Side-chain swaps in a nanobody against an AMP-binding protein

The target was an AMP-binding protein from Vallitalea sp. AN17-2, possibly a single domain of it.

Target sequence: MVNTIQDKLLEALKKYNSKTAAEYNEQKVTYEEIDNRSETIKNVLVAKEIPQKTPVGILLDNKVEMITAMIGILKAGGIFVPLDENYQNTRLQIMSECAELKYIITDKKSEERAEMILSQKEGIIIVAHNEDKQCDCEHISYDPKDP

Starting nanobody, numbered sequentially along the chain: QVQLVESGGGLVQAGGSLRLSCAASGNIYIMLDMGWYRQTPGSQRELVATIDLLTTRRAGNTNYVDSVKGRFTISGDNAKNTVYLQMSSLKPEDTAVYYCNLVAALPSSPREYNYWGQGTQVTVSS

Here is the predicted structure of the unmutated complex.
Amino acid sequence: MVNTIQDKLLEALKKYNSKTAAEYNEQKVTYEEIDNRSETIKNVLVAKEIPQKTPVGILLDNKVEMITAMIGILKAGGIFVPLDENYQNTRLQIMSECAELKYIITDKKSEERAEMILSQKEGIIIVAHNEDKQCDCEHISYDPKDP
Amino acid sequence: QVQLVESGGGLVQAGGSLRLSCAASGNIYIMLDMGWYRQTPGSQRELVATIDLLTTRRAGNTNYVDSVKGRFTISGDNAKNTVYLQMSSLKPEDTAVYYCNLVAALPSSPREYNYWGQGTQVTVSS
């Protein structure tokens, strides 16, 4: 099931290389940009020599960055573990311990929270260091839960 | 484009302390390594200290040239895209231009790039 979803996402990225892949209220990103960013995440995880099927946490509130991280983890042979920012830290710590997480992909604002969840400073991977790069999508309310 | 801005250099007496800062700005996706190098006239640029911004326990996250171990400390602040070099017990032999280095990936490519600052002069008088 997950592999089927991954295959469809990769096919879309190949097909729509220069097209806008995500156009949500906060940013506008092409398929090529998602592919490049996810490849960077894969390269980092491969350089850390993670075993196949290693769980990797994701603590991001931006949907484009979350999808990018999911694809990057899948490309590296890992298993992504979404850490819902709306859960209390105690619950997220239990999830991290149960999954035996050694890595969390997050952003600059959530670095300290990720350290607490992982109970260490090592293994925190900060993405999107470019501040204030976002789309001019004003007043667009999105949400649905996707299919 | 990526820019590195160094600060904190200057003149200090032997035995004194200085703290160098290097702030990275620009469209960066992931920062991999930062560090400090130094150079005196007529010599090659020498590694002083590096910090791996994506460390694990097995890798260790800092490295120092032997001549500064125990005197210099490198640290990073990922939230500010900044690395610091705390320099203590300075000797005249530490006089050099200090350069900041960043290894990073940009959103537009998975390739790793090296960036360098313009350098800041550190002068230690006896």
């Amino acid at each position: 099931m997950v592999n089927t979803i991954q295959d469809k996402l990769l096919e879309a990225l190949k097909k729509y290389n220069s097209k806008t892949a995500a156009e949500y209220n906060e940013q506008k990103v092409t398929y090529e940009e998602i592919d490049n960013r996810s490849e960077t995440i894969k390269n980092v995880l491969v350089a850390k020599e993670i075993p196949q099927k290693t769980p990797v946490g994701i603590l991001l509130d931006n949907k484009v960055e979350m999808i990018t991280a999911m694809i990057g983890i899948l490309k590296a042979g890992g298993i992504f573990v979404p850490l819902d920012e709306n859960y209390q830290n105690t619950r997220l710590q239990i999830m991290s311990e149960c999954a035996e997480l050694k890595y969390i992909i997050t952003d600059k604002k959530s670095e300290e929270r990720a350290e607490m969840i992982l109970s260490q400073k090592e293994g925190i991977i900060i993405v999107a260091h470019n501040e204030d790069k976002q789309c001019d999508c004003e007043h667009i309310s999105y949400d649905p839960k996707d299919p | 484009q990526v820019q590195l801005v160094e600060s904190g250099g200057g003149l200090v007496q032997a035995g004194g302390s200085l703290r160098l800062s290097c702030a990275a700005s620009g469209n960066i996706y992931i920062m991999l390594d930062m560090g400090w190098y130094r150079q005196t006239p007529g010599s090659q640029r020498e590694l002083v200290a590096t910090i791996d911004l994506l460390t694990t326990r097995r890798a260790g996250n800092t490295n120092y040239v032997d001549s500064v171990k125990g005197r210099f400390t490198i640290s990073g602040d990922n939230a500010k895209n900044t690395v610091y070099l705390q320099m203590s017990s300075l000797k005249p032999e530490d006089t050099a231009v200090y350069y900041c280095n960043l290894v990073a990936a940009l959103p537009s490519s998975p390739r790793e790039y090296n960036y360098w600052g313009q350098g800041t002069q550190v002068t230690v008088s006896s």

All structures were computed, and every binding outcome is a prediction drawn from a modelled interface, not a measurement.

The first candidate combined Y29H, L54I and R58D. In CDR1, Y29 lay against the target's R37, T40, I41, V127 and A128, with a backbone hydrogen bond to A128. In CDR2, L54 touched target V44 and I125 and hydrogen-bonded to K48 through its backbone, while R58 had no stable partner. The mutant was predicted to bind far less avidly than the baseline, here the starting design. It could not be placed reliably. Histidine may have covered Y29's patch poorly, but no single swap could be blamed.

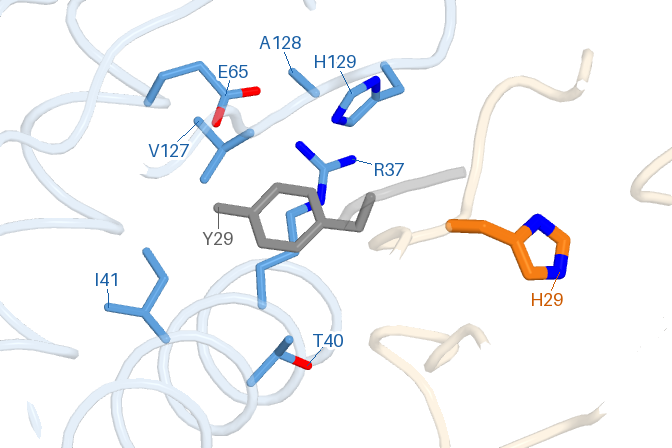
Y29H on the earlier pose, with the old side chain gray, the new one orange and target residues including R37, T40 and I41 blue. Each close-up shows one of several predicted models, with close polar atoms joined by dashes; the discussion ignores those that don't recur across predictions.

Next came I30R, L53F and R58Q. The binder's I30 rested on target T40, V44 and V127, L53 only grazed I124, and R58 lacked a regular contact. With these swaps, binding would probably be severely compromised. No dependable pose emerged. A long, charged arginine on a mostly nonpolar patch was a plausible cause, though it was not tested alone.

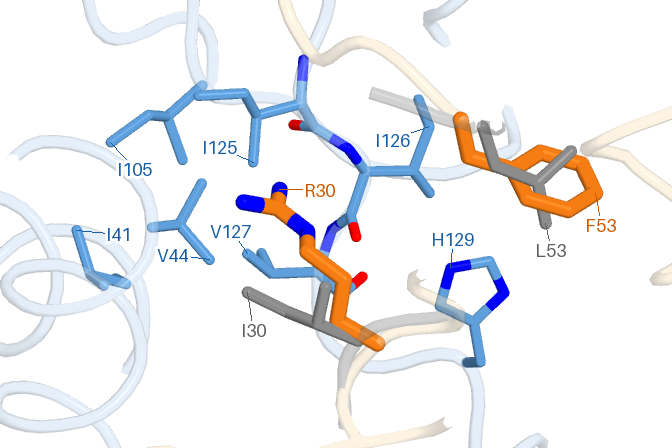
I30R and L53F on the earlier pose, with target V44, I125 and V127.

Another candidate carried I28K, Y29E and M31L, all in CDR1. I28 formed backbone hydrogen bonds with target H129 and N130, and both it and M31 leaned on H129. Y29 covered the patch around target I41. In this variant, the modelled association was much weaker than in the baseline, and the binder's position was uncertain. Two new charges may have been costly where uncharged side chains had met the target.

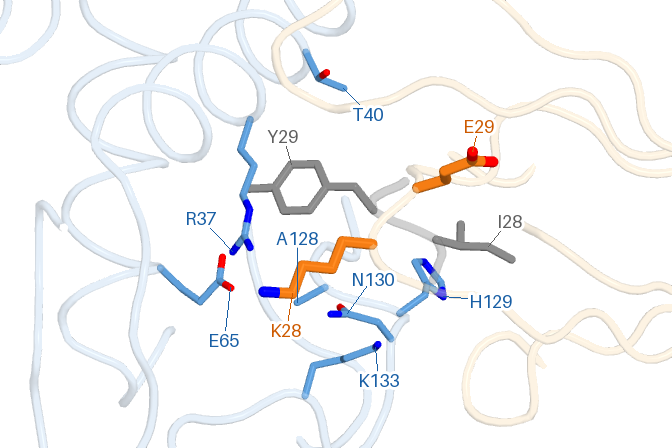
Y29E and I28K on the earlier pose, with target R37, T40, H129 and N130.

P110Y changed a CDR3 proline that sat against N36 and E39 on a target helix. The binder was now predicted to bind less readily. Its pose was unresolved, but proline is compact and restrains the backbone, so a large aromatic replacement may have disturbed the loop's fit.

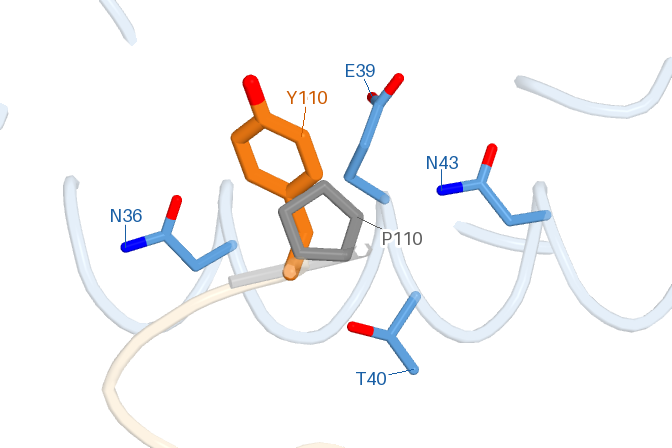
P110Y with target N36, E39, T40 and N43.

I28G removed the binder side chain resting on target H129, at a position whose backbone bonded to H129 and N130. The mutant was expected to bind far less avidly than the baseline, and it had no trustworthy placement. Glycine can still form backbone hydrogen bonds, so the isoleucine probably contributed through packing or by keeping the loop extended.

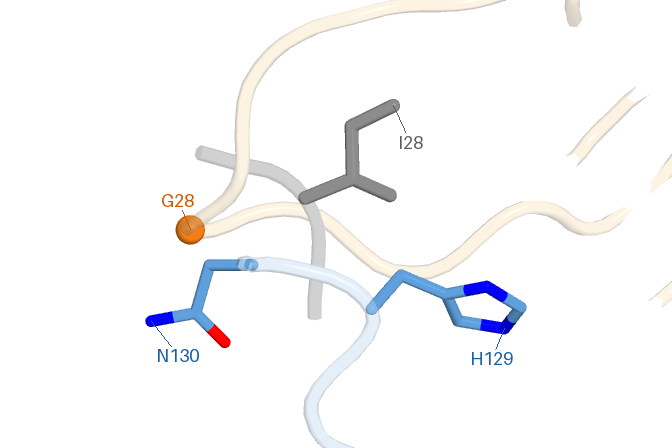
I28G on the earlier pose, with target H129 and N130.

I28T, I30V and S108D came together. I28 adjoined target H129, I30 touched T40, V44 and V127, and S108 in CDR3 made a backbone hydrogen bond to target N36. If these swaps were made, binding would probably suffer greatly. The modelled complex was unreliable. Both CDR1 swaps kept a branched shape but gave up nonpolar surface, a possible cost that could not be separated from the new charge at 108.

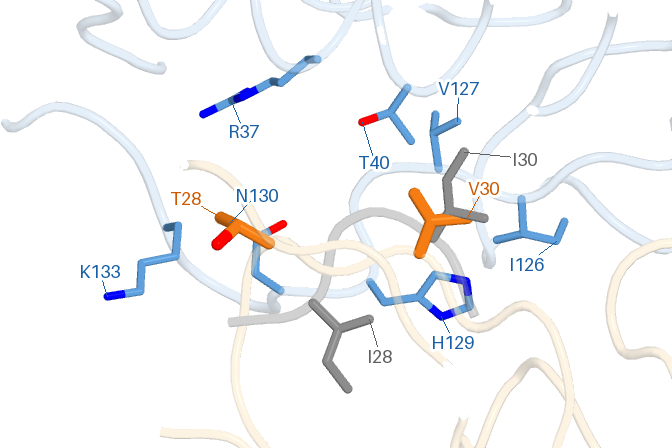
I30V and I28T on the earlier pose, with target T40, V127 and H129.

I28P put proline where the binder's backbone paired with target H129 and N130. In this variant, predicted binding was much weaker than in the baseline, with no settled pose. Proline lacks an amide hydrogen and restricts backbone angles, either of which could have upset the pairing.

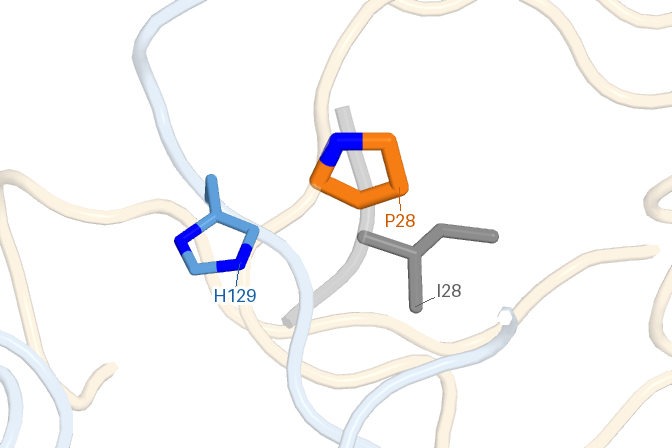
I28P with target H129.

P107T replaced a CDR3 proline lying against target R37. The binder was then expected to engage the target much less readily. No convincing complex was obtained. That modest contact hardly explained so large a drop, and the proline may also have shaped the loop.

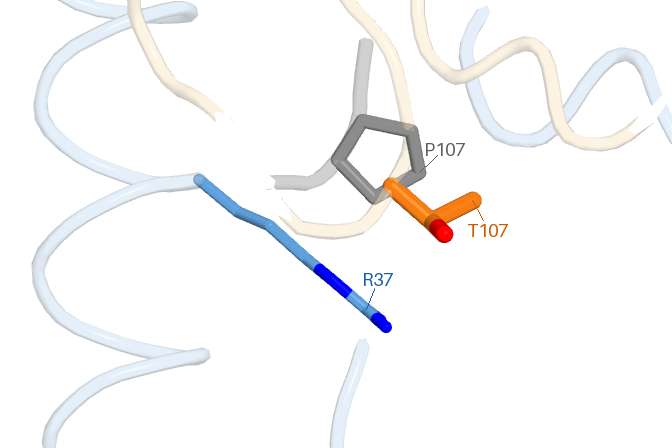
P107T with target R37.

D52Y altered a CDR2 aspartate with no consistent target contact. The mutant was predicted to bind less avidly than the baseline. It could not be positioned with confidence, and the contacts offered no explanation.

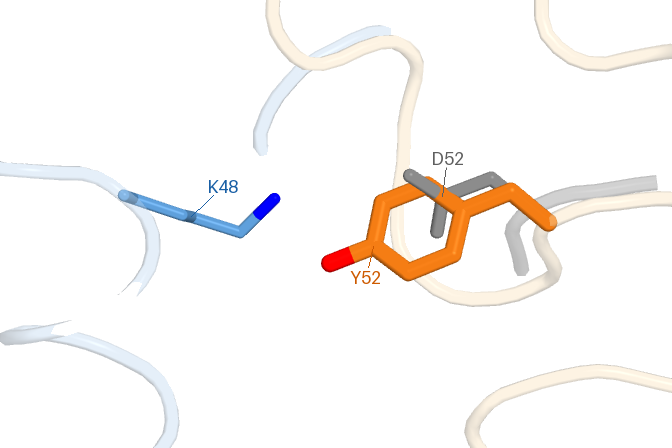
D52Y with target K48.

P110F placed phenylalanine at the binder proline that touched target N36 and E39. With this swap, binding would probably be badly compromised. The pose was again uncertain. Together with P110Y, this suggested that the trouble lay in aromatic bulk or the loss of proline, and not simply in tyrosine's hydroxyl.

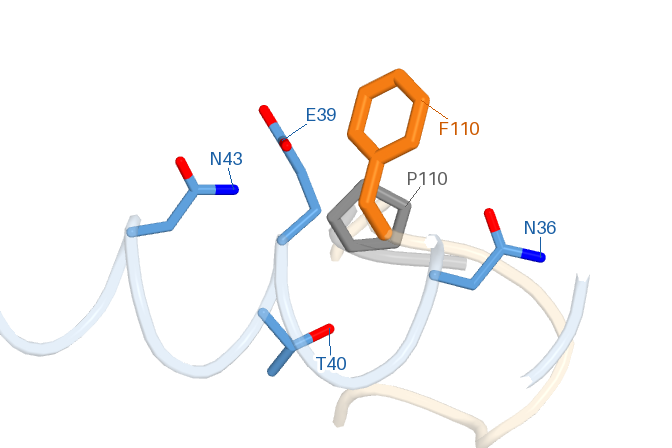
P110F with target N36, E39, T40 and N43.

The next candidate combined L54V, R57Y and E112T. The binder's L54 contacted target V44, I125 and K48, R57 just brushed E122, and E112 in CDR3 had no lasting partner. In this variant, predicted binding was stronger than in the baseline, and all three swaps were carried forward. V54 kept the earlier contacts and also packed against K48, while Y57 lay against target K102 and Y103. T112 stayed unengaged, and P107 lost touch with R37. The added CDR2 packing was a likely reason, although no swap was isolated.

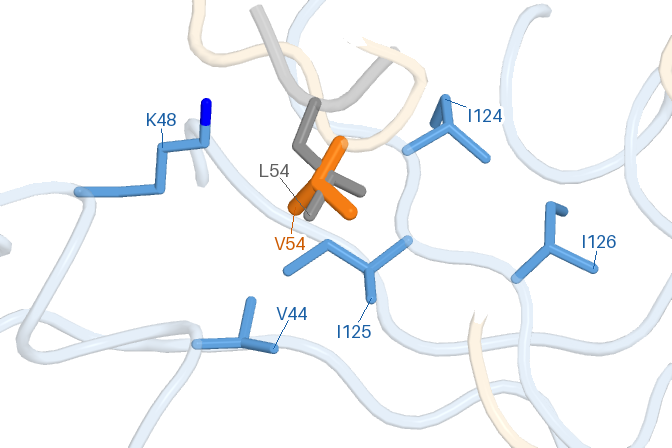
L54V with target V44, K48 and I125.

Y29E, made alone on this new baseline, replaced the tyrosine spanning target R37, T40, I41, V127 and A128. The binder was now predicted to bind far less readily, and it found no reliable pose. Glutamate might seem a natural partner for R37, but it lacks a broad ring. As with histidine earlier, the result fitted a need for tyrosine's packing surface.

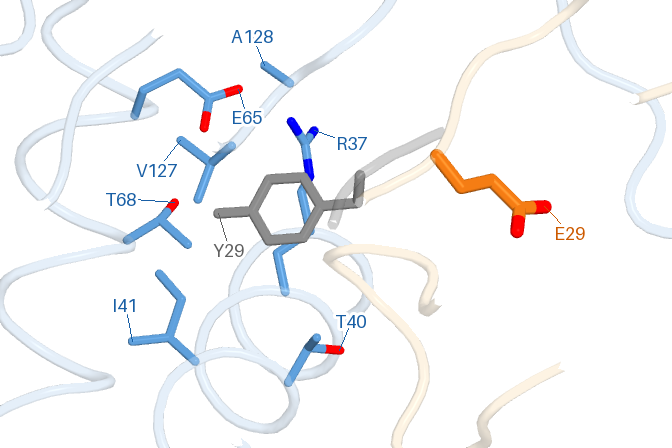
Y29E on the earlier pose, with target R37, T40, I41 and V127.

T56P changed a CDR2 threonine that rested on target K48. The mutant was expected to bind more avidly than the baseline, and it became the new baseline. The pose shifted. P56 now lay against target I126, V54 gained a backbone-to-backbone hydrogen bond with I126, T55 packed on K48, and Y57 hydrogen-bonded to target E111. In exchange, Y29 lost contact with V127, I30 with V44, and M31 with H129. Proline probably stiffened CDR2 in a shape suited to the target's strand.

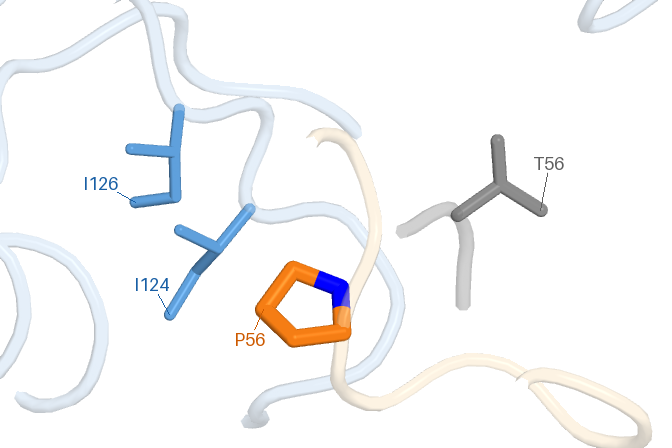
T56P with target I124 and I126, the old binder laid onto the new pose.

R111Y replaced a CDR3 arginine that formed a salt bridge with target D146 in this baseline. If it were made, binding would probably be greatly weakened. The variant had no credible placement. Tyrosine cannot supply a positive charge, so the lost ion pair was the likely cause.

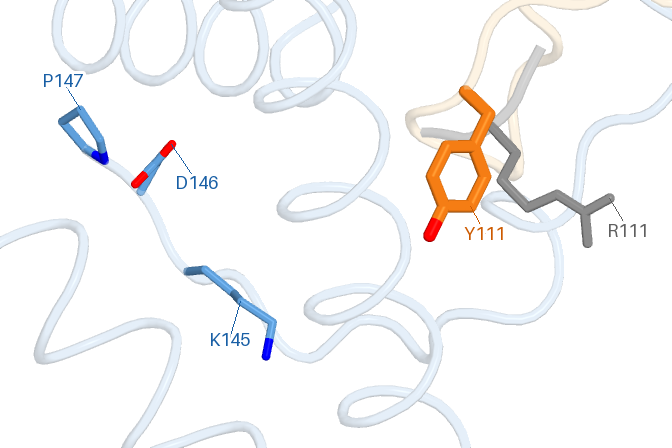
R111Y with target K145, D146 and P147.

Y57R, S108G and R111S followed as one candidate. The binder's Y57 hydrogen-bonded to target E111 and lay against E111, K121 and I124. S108 bonded through its backbone to N36, and R111 paired with D146. In this variant, modelled binding was weaker than in the baseline. R57 formed salt bridges with target E111 and E115, but left I124 and sat near the positive K121. G108 kept the backbone bond, while S111 made no regular contact. Elsewhere, T55 gained target I125 and A59 gained E122, but R58 lost its bond to the backbone of K48 and approached that residue's like charge. Repulsion and the missing D146 bridge may have outweighed the gains.

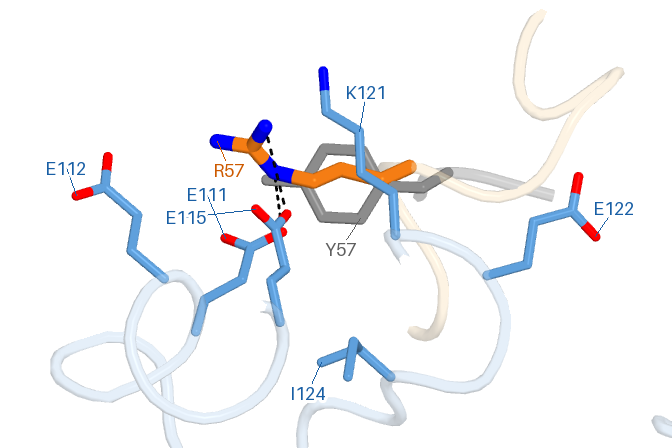
Y57R with target E111, E115, K121 and I124.

D52Q, V54I and S109R were also combined. In the baseline, D52 formed a salt bridge with target K48, V54 touched K48 and paired with the backbone of I126, and S109 only skimmed N36 and T40. The binder was then predicted to bind much less readily, with no dependable pose. Neutral glutamine could not preserve the salt bridge, although either of the other swaps might have contributed.

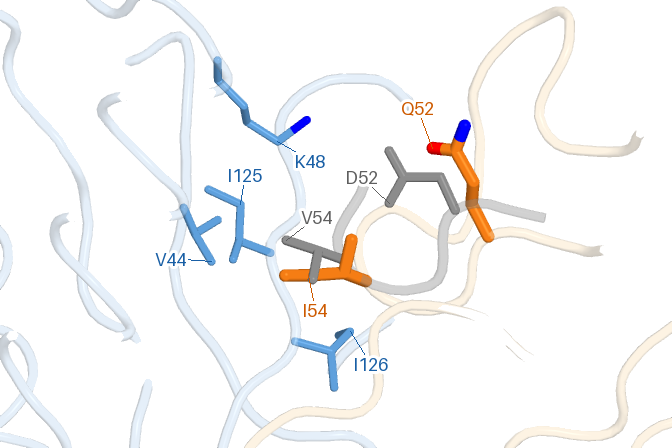
V54I and D52Q with target V44, K48, I125 and I126.

The best design overall carried L54V, T56P, R57Y and E112T. It was predicted to bind far better than the start, with moderate confidence in the modelled interface.

Final sequence: QVQLVESGGGLVQAGGSLRLSCAASGNIYIMLDMGWYRQTPGSQRELVATIDLVTPYRAGNTNYVDSVKGRFTISGDNAKNTVYLQMSSLKPEDTAVYYCNLVAALPSSPRTYNYWGQGTQVTVSS

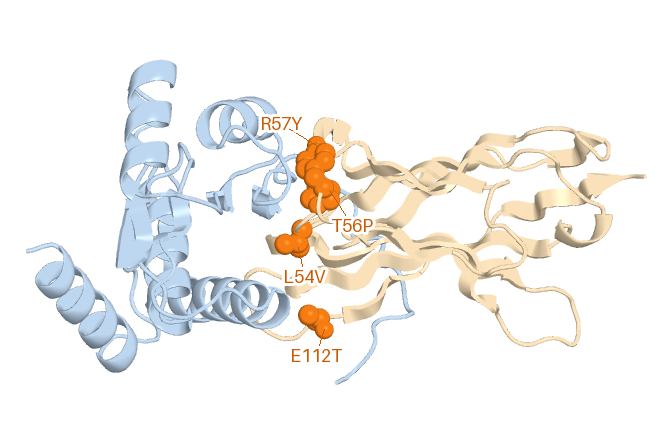
The final complex, with the target pale blue, the binder pale orange and side chains that differ from the start as orange spheres.

For this target, the predictions favored nonpolar packing and backbone pairing, supported by well-placed charges. In CDR1, they favored tyrosine at 29 against target R37, T40 and I41, and isoleucine at 28 and 30, though 30 was never changed alone. In CDR2, they favored proline at 56 on target I126, accompanied by valine at 54 for backbone pairing and tyrosine at 57 against E111, K121 and I124. The binder's acidic D52 suited target K48, and its basic R111 suited D146. The predictions argued against charge at 29, glycine or proline at 28, threonine in place of P107, aromatic rings in place of P110, and removing either of those charged partners.